A binder to the DUF2493 domain-containing protein faces a mixed surface, where aromatic and aliphatic side chains from helices and strands lie among polar and charged groups. The chemical problem is to cover the nonpolar parts without stripping water from polar groups that then find no partner. All structures and binding outcomes here are computed by a model that assesses predicted interfaces; none is measured.

Target sequence: MTFNIGNDFRVIIAGGRDFNNYDVLYQCAKWALLNYIHSDIPITIVSGTARGADSLGESFAKDNSFSILPIPADWKRYGKKAGYLRNAEMAKHANALIAFWDGHSRGTRHMIDLAYKHNLEVLIFDYQGNLNRGD

Starting nanobody: QVQLVESGGGLVQAGGSLRLSCAASGSTSGIYSMGWYRQAPGKQRELVAAIAPFSLTDYGDFVKGRFTISRGNAKNTVYLQMNSLSVEDTAVYYCAALVIDRSGNEETYWGQGTQVTVSS

Predicted starting complex, target first:
């Protein structure tokens, strides 16, 4: 087990832009982070700043007084590549991914694939909060 | 309704190694952590190793770096690599799964156990 050298545990909360169930996100994220919440290690939520799961993840951070590291996409500069570049940048700053995925979103699948490529720990929930574990 | 199947136990000489495996089946979606406990005759069951989300691990003090818990790649499987075994490690080793539901209710499921016997 390896934590970052800094003083915090950094987790991406990401998922579909159409995911709007804060209660599910809250319950799933609290469940996933139980050991860190009960520890002295501060938690930072890494956010891609999109609507949907990203926004709800930011709300989760605010409701629990966790830090937020926002990493927005630069659509004006990079066009269609902006989301990919943002996802790669998020993976560089995080230890883990909590994803909310309908099984179909290509953007969410891409974030998941990048998280695996960067050796992040990954948890994937469907929109009802069932843990799908991912690949 | 979680079923746990252990394997890998047996007889080994002191100083040797064994690798235990545990596979979970059934209603596995709520499994929060998996791990290994052991019980020697006349002793209380004690934690050997556990692994929780984001690969957080915990070990009994007696392990002293000799054992390593890990997850399998494809499924709800955990492994316990046991090195530098001594007679004091002789025990029945039980796989355990801690299920925590979304309401915070906890339930622990146990395997049948696998005997590890270390001879001098």
């Amino acid at each position: 087990m390896t934590f970052n050298i800094g003083n915090d545990f950094r987790v991406i909360i990401a998922g579909g832009r159409d995911f709007n169930n804060y209660d599910v996100l809250y319950q799933c994220a609290k469940w996933a982070l139980l050991n860190y919440i009960h520890s002295d290690i501060p938690i930072t939520i890494v956010s891609g700043t999109a609507r949907g799961a990203d926004s709800l993840g930011e709300s989760f951070a605010k409701d629990n007084s966790f830090s937020i590291l926002p990493i927005p996409a630069d659509w004006k500069r990079y066009g269609k590549k902006a989301g990919y570049l943002r996802n790669a940048e998020m993976a560089k700053h995080a230890n883990a991914l909590i994803a909310f995925w309908d099984g179909h979103s290509r953007g969410t699948r891409h974030m998941i694939d990048l998280a695996y490529k960067h050796n992040l720990e990954v948890l994937i929930f469907d929109y009802q909060g069932n843990l799908n574990r991912g690949d | 309704q979680v079923q746990l199947v252990e394997s890998g136990g047996g007889l080994v000489q002191a100083g040797g190694s064994l690798r235990l495996s545990c596979a979970a089946s059934g209603s596995t979606s709520g499994i929060y952590s998996m791990g290994w406990y052991r019980q020697a005759p006349g002793k209380q069951r004690e934690l050997v190793a556990a692994i929780a989300p984001f690969s957080l691990t915990d070990y009994g003090d007696f392990v002293k770096g000799r054992f390593t818990i890990s997850r399998g790649n494809a499924k709800n499987t955990v492994y316990l690599q046991m090195n530098s075994l001594s007679v004091e490690d002789t025990a029945v080793y039980y796989c355990a799964a801690l299920v925590i539901d979304r309401s915070g209710n906890e339930e622990t499921y146990w395997g049948q156990g696998t005997q590890v016997t270390v001879s001098s």

Numbering runs sequentially along each chain, not by an antibody scheme. Each round modifies the current lead, initially the starting nanobody, and is judged against it.

## Round 1: F54H and I100N

Combining F54H in CDR2 with I100N in CDR3 is predicted to impair binding severely. In the lead, the binder's Phe54 sits in a largely nonpolar pocket formed by target Phe9, Ala32, Leu33, Tyr36, Ala96, Ile98, Glu121 and Leu123, while its Ile100 rests against target Trp31 and Leu34. Both replacements are more polar, but the variant cannot be placed reliably, and this round cannot separate their effects.

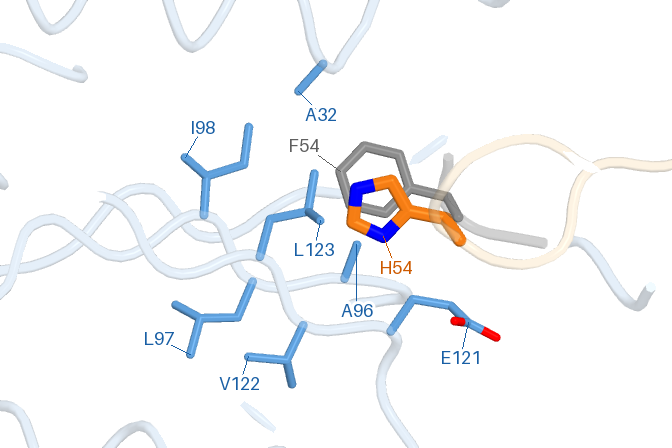
F54H overlaid on the earlier pose, with the old side chain gray, the new one orange and target residues, including Ala96, Ile98 and Leu123, blue. Each close-up shows one of several predicted models, with close polar atoms joined by dashes; only those that persist from model to model count as bonds in the text.

## Round 2: F54L

F54L gives a poorer predicted binder. Leucine still reaches target Phe9, Ala96, Glu121 and Leu123, but no longer packs against Ala32, Leu33, Tyr36 or Ile98. Despite a new backbone hydrogen bond to target Tyr36, the smaller residue probably leaves too much of the pocket unfilled.

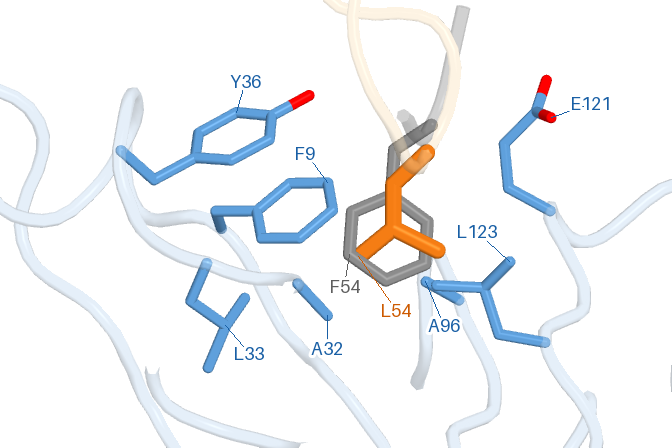
F54L among target Phe9, Ala96, Glu121 and Leu123.

## Round 3: L56I

L56I, in CDR2, leaves predicted binding about the same. Either isomer lies against target Asn35 and Tyr36, so moving the branch point seems to matter little. The lead keeps Leu56.

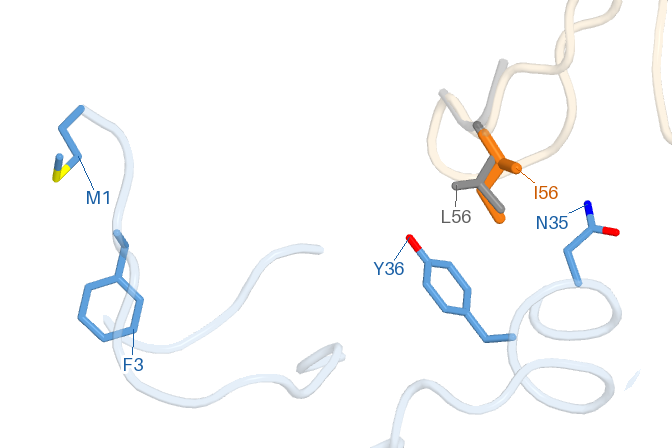
L56I beside target Asn35 and Tyr36.

## Round 4: F54W

With F54W, the nanobody underperforms in silico. Tryptophan keeps phenylalanine's packing partners and adds a hydrogen bond to the backbone of target Ala32, so the contacts do not explain the loss. The larger ring may fit with some strain.

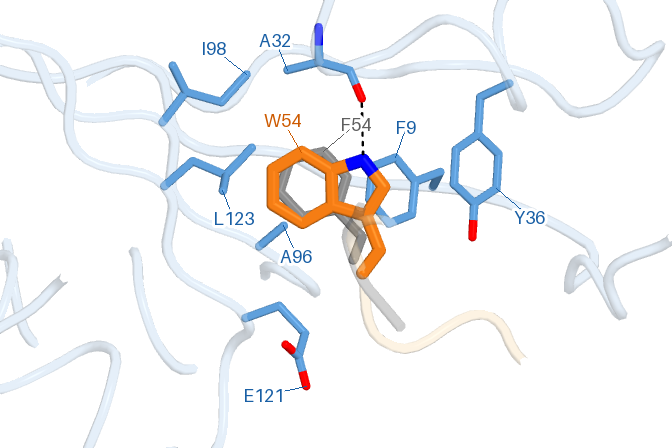
F54W among target Phe9, Ala32, Ile98 and Leu123.

## Round 5: Y32I

The CDR1 change Y32I is expected to hurt greatly. The binder's Tyr32 lies against target Trp31, Leu34 and Asn35, and hydrogen-bonds to that asparagine's side chain and backbone. No dependable pose emerges with isoleucine, plausibly because it lacks tyrosine's reach, ring and hydroxyl.

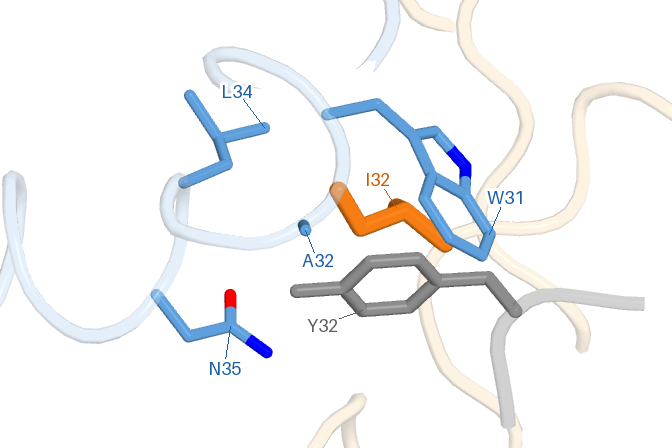
Y32I beside target Trp31, Leu34 and Asn35.

## Round 6: G30D

G30D, in CDR1, is predicted to improve binding, and this variant becomes the current lead. Aspartate, like glycine, only grazes target Trp31, but the backbone of the binder's Ile31 gains a hydrogen bond to target Arg133. The benefit may be indirect, since replacing a flexible glycine can favor a particular loop shape.

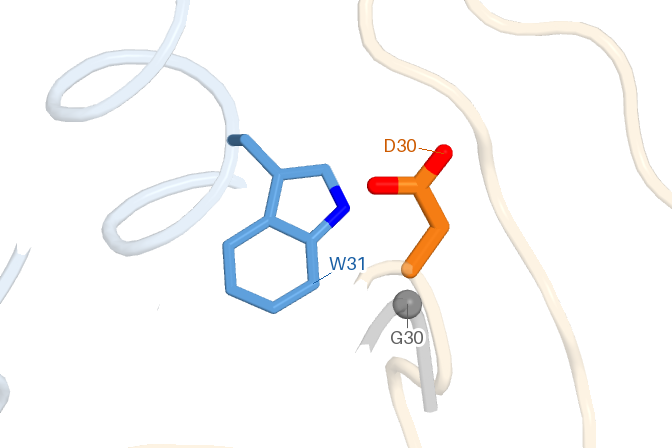
G30D near target Trp31.

## Round 7: I31L and L56F

Together, I31L in CDR1 and L56F in CDR2 outperform the lead in silico, and both are carried forward. Binder position 31 keeps its backbone bond to target Arg133. At position 56, leucine touches target Phe3, Asn35 and Tyr36, and phenylalanine exchanges the Phe3 contact for Ser39.

The backbone of binder Phe54 also gains a hydrogen bond to target Tyr36, and framework Arg71 no longer sits near the like-charged target Arg133. A broader packing face and less repulsion could both contribute, but neither change can be credited alone.

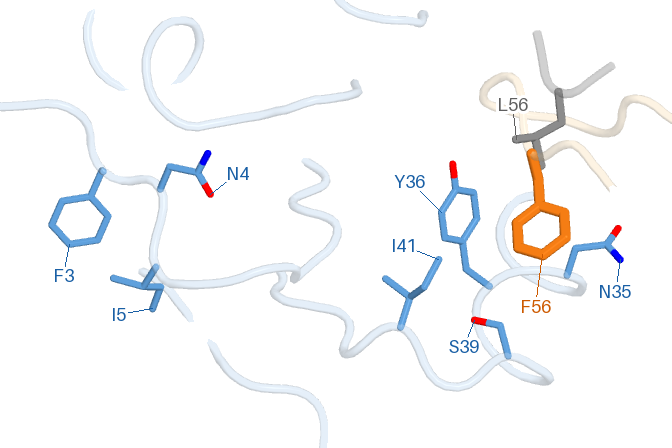
L56F beside target Asn35, Tyr36 and Ser39.

## Round 8: R102L

R102L, in CDR3, makes a much poorer predicted binder. Arginine lies against target Trp31, whereas leucine meets target Asp23, Val24 and Gln27 in a shifted pose. The binder's Leu31 and Pro53 gain packing, but Leu31 loses its bond to target Arg133, and binder Tyr32 loses its bond to the target Asn35 backbone. Arginine's long chain and flat, charged tip suit an aromatic neighbor and may help orient the nanobody.

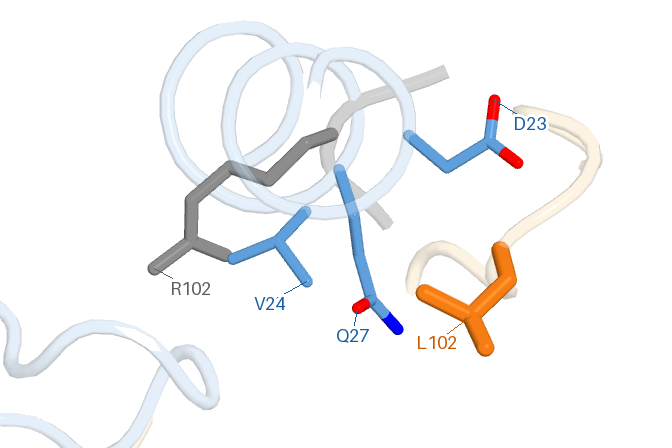
R102L near target Asp23, Val24 and Gln27, with the old binder overlaid on the new pose.

## Round 9: F54D

The F54D variant is predicted to bind far worse. It gives up the ring that fills the target pocket, and no trustworthy pose is found. Burying a carboxylate among nonpolar side chains would be costly, and target Glu121 could add repulsion.

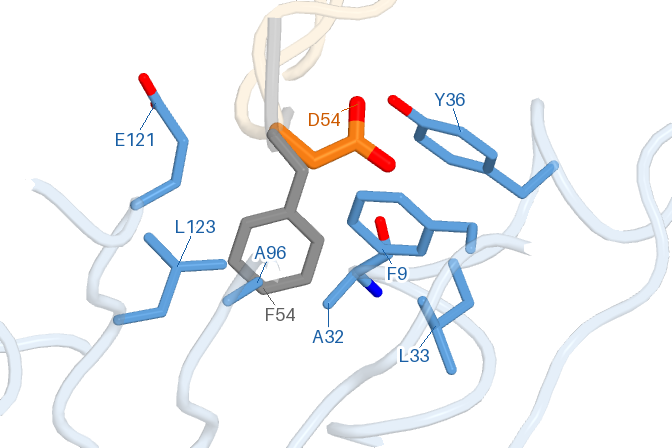
F54D overlaid on the earlier pose, among target Phe9, Glu121 and Leu123.

## Round 10: A52T and R102N

Pairing A52T in CDR2 with R102N in CDR3 is expected to hurt badly. In the lead, binder Ala52 just brushes target Asn35, and binder Arg102 leans on target Trp31; the variant's contacts are uncertain. Harm from losing arginine would agree with round 8, but the bulkier threonine may also matter.

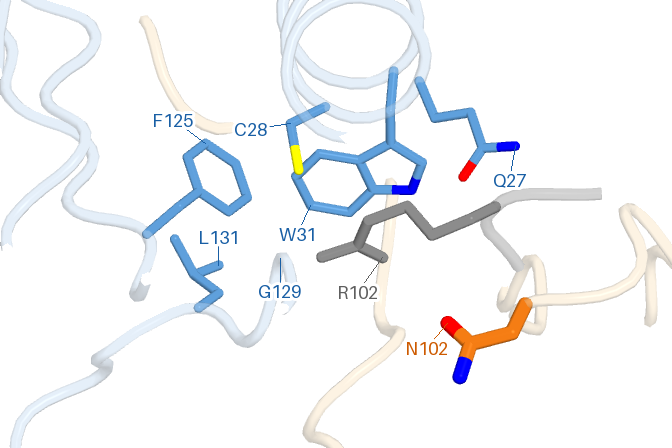
R102N overlaid on the earlier pose, near target Gln27, Trp31 and Gly129.

## Round 11: F56D

F56D is predicted to impair binding. Aspartate hydrogen-bonds to target Asn35 but forfeits the ring's packing against Asn35, Tyr36 and Ser39. The binder's Tyr32 and Phe54 also lose hydrogen bonds, to target Asn35 and Tyr36 respectively. The new polar contact apparently cannot repay these losses.

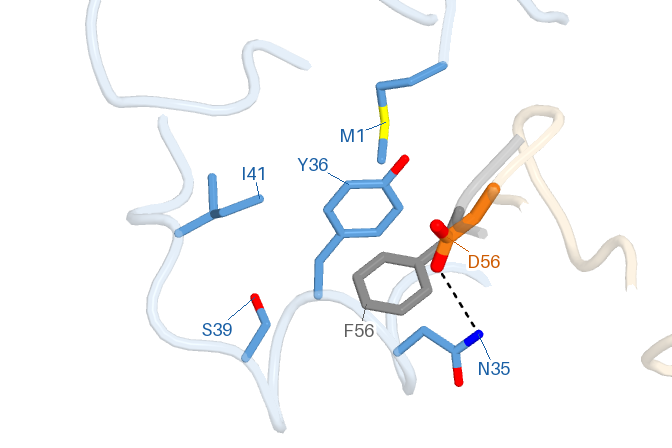
F56D beside target Asn35, Tyr36 and Ser39.

## Round 12: F54H

On its own, F54H underperforms by a wide margin in silico. Phenylalanine's extensive pocket contacts give way to an unreliable pose. Histidine is aromatic but smaller and more polar, which suggests that a ring alone is insufficient. This change could account for round 1, though I100N remains untested alone.

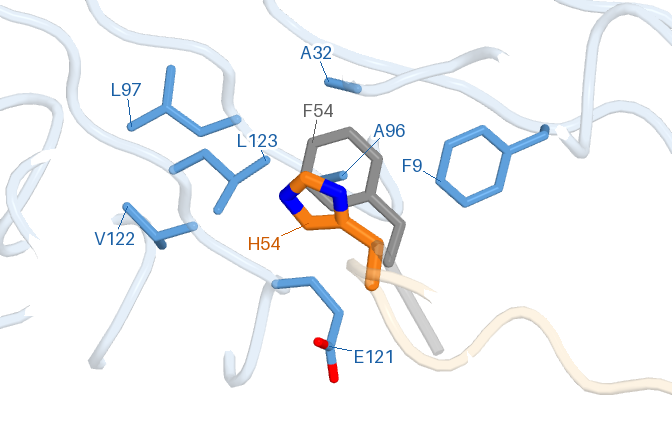
F54H overlaid on the earlier pose, among target Phe9, Ala96 and Leu123.

## Round 13: P53V

The CDR2 change P53V is expected to help, and it joins the current lead. Proline touches target Ala32, while valine also reaches target Trp31. The binder's Tyr32 gains a hydrogen bond to the backbone of target Leu34 as well. Added nonpolar contact, release of proline's backbone constraint, or both may be responsible.

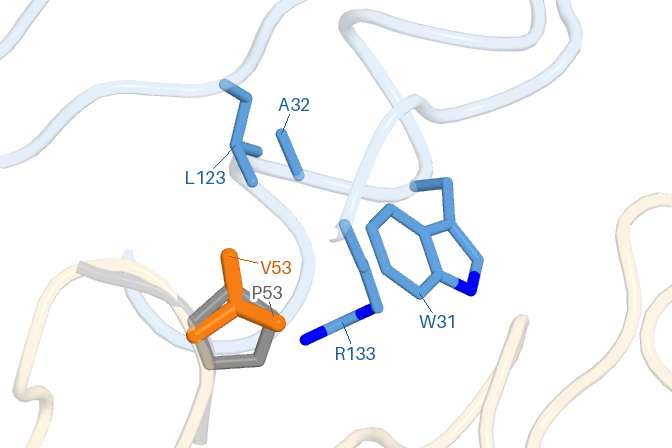
P53V beside target Trp31 and Ala32.

## Round 14: S55M

Predicted binding is essentially unchanged by S55M in CDR2. Serine's hydrogen bond to target Glu121 is replaced by packing against target Phe3 and Glu121, seemingly an even trade. Ser55 stays in the lead.

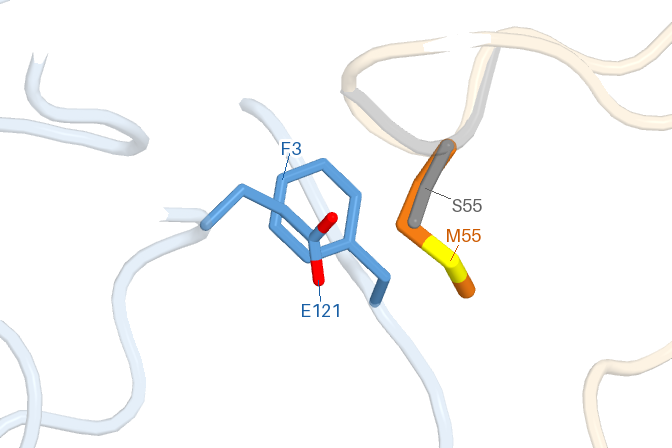
S55M beside target Phe3 and Glu121.

## Round 15: V53L

With V53L, the nanobody is predicted to bind worse. Both side chains touch target Trp31 and Ala32, so the contacts offer no clear cause. Compact, beta-branched valine may simply fit this spot more comfortably than the longer leucine.

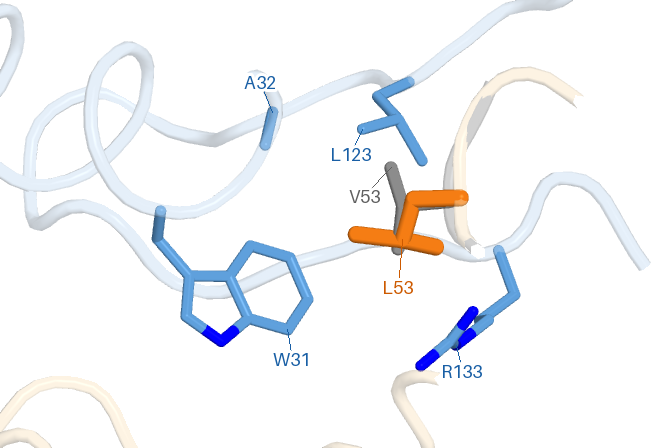
V53L beside target Trp31 and Ala32.

## Round 16: Y32V and I100K

The combination of Y32V and I100K underperforms in silico. Valine retains packing against target Trp31 but loses tyrosine's contacts with Leu34 and Asn35, along with its hydrogen bonds to the target backbone. Lysine preserves position 100's backbone bond to target Trp31 and adds packing against Leu34. Given round 5, losing tyrosine is the likelier cause, although the changes are not isolated.

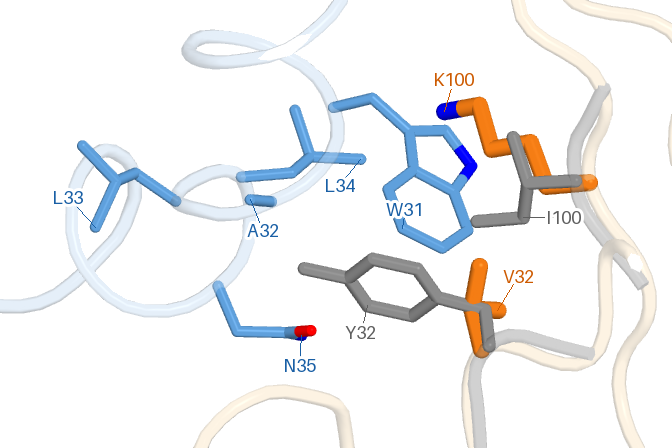
Y32V and I100K near target Trp31, Leu34 and Asn35.

## Round 17: S29R and F54S

S29R in CDR1 with F54S in CDR2 yields a far poorer predicted binder. In the lead, the backbone of binder Ser29 bonds to target Arg133, and binder Phe54 fills the pocket; the variant cannot be positioned with confidence. Serine probably leaves the pocket largely empty, while the new arginine might repel target Arg133. Their separate shares are unknown.

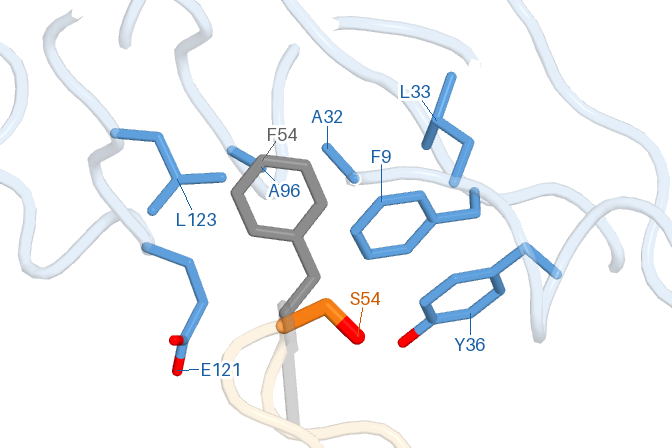
F54S overlaid on the earlier pose, among target Phe9, Leu33 and Leu123.

## The resulting design

The best design carries G30D, I31L, P53V and L56F. It is predicted to bind far better than the starting nanobody, and its interface is modelled with confidence.

Final sequence: QVQLVESGGGLVQAGGSLRLSCAASGSTSDLYSMGWYRQAPGKQRELVAAIAVFSFTDYGDFVKGRFTISRGNAKNTVYLQMNSLSVEDTAVYYCAALVIDRSGNEETYWGQGTQVTVSS

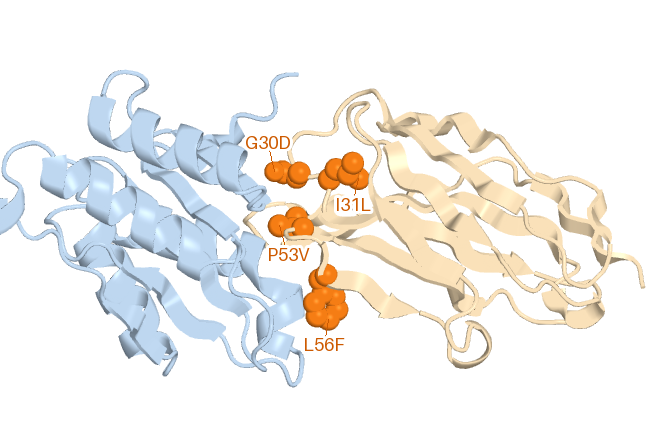
The final complex, with the target pale blue, the binder pale orange and side chains that differ from the start as orange spheres.

The predictions favor a binder built around Phe54, which fills the pocket between target helix and strands, and Tyr32, which combines packing with hydrogen bonds along target Trp31, Leu34 and Asn35. Around these anchors they favor a compact valine at 53, a nonpolar side chain at 56 and arginine at 102, against target Trp31. Aspartate is preferred to glycine at 30, while position 55 accepts serine or methionine.

The changes to avoid, by these predictions, are smaller, larger or more polar residues at binder position 54, aliphatic replacements for Tyr32, leucine at 53 or 102, and aspartate at 56.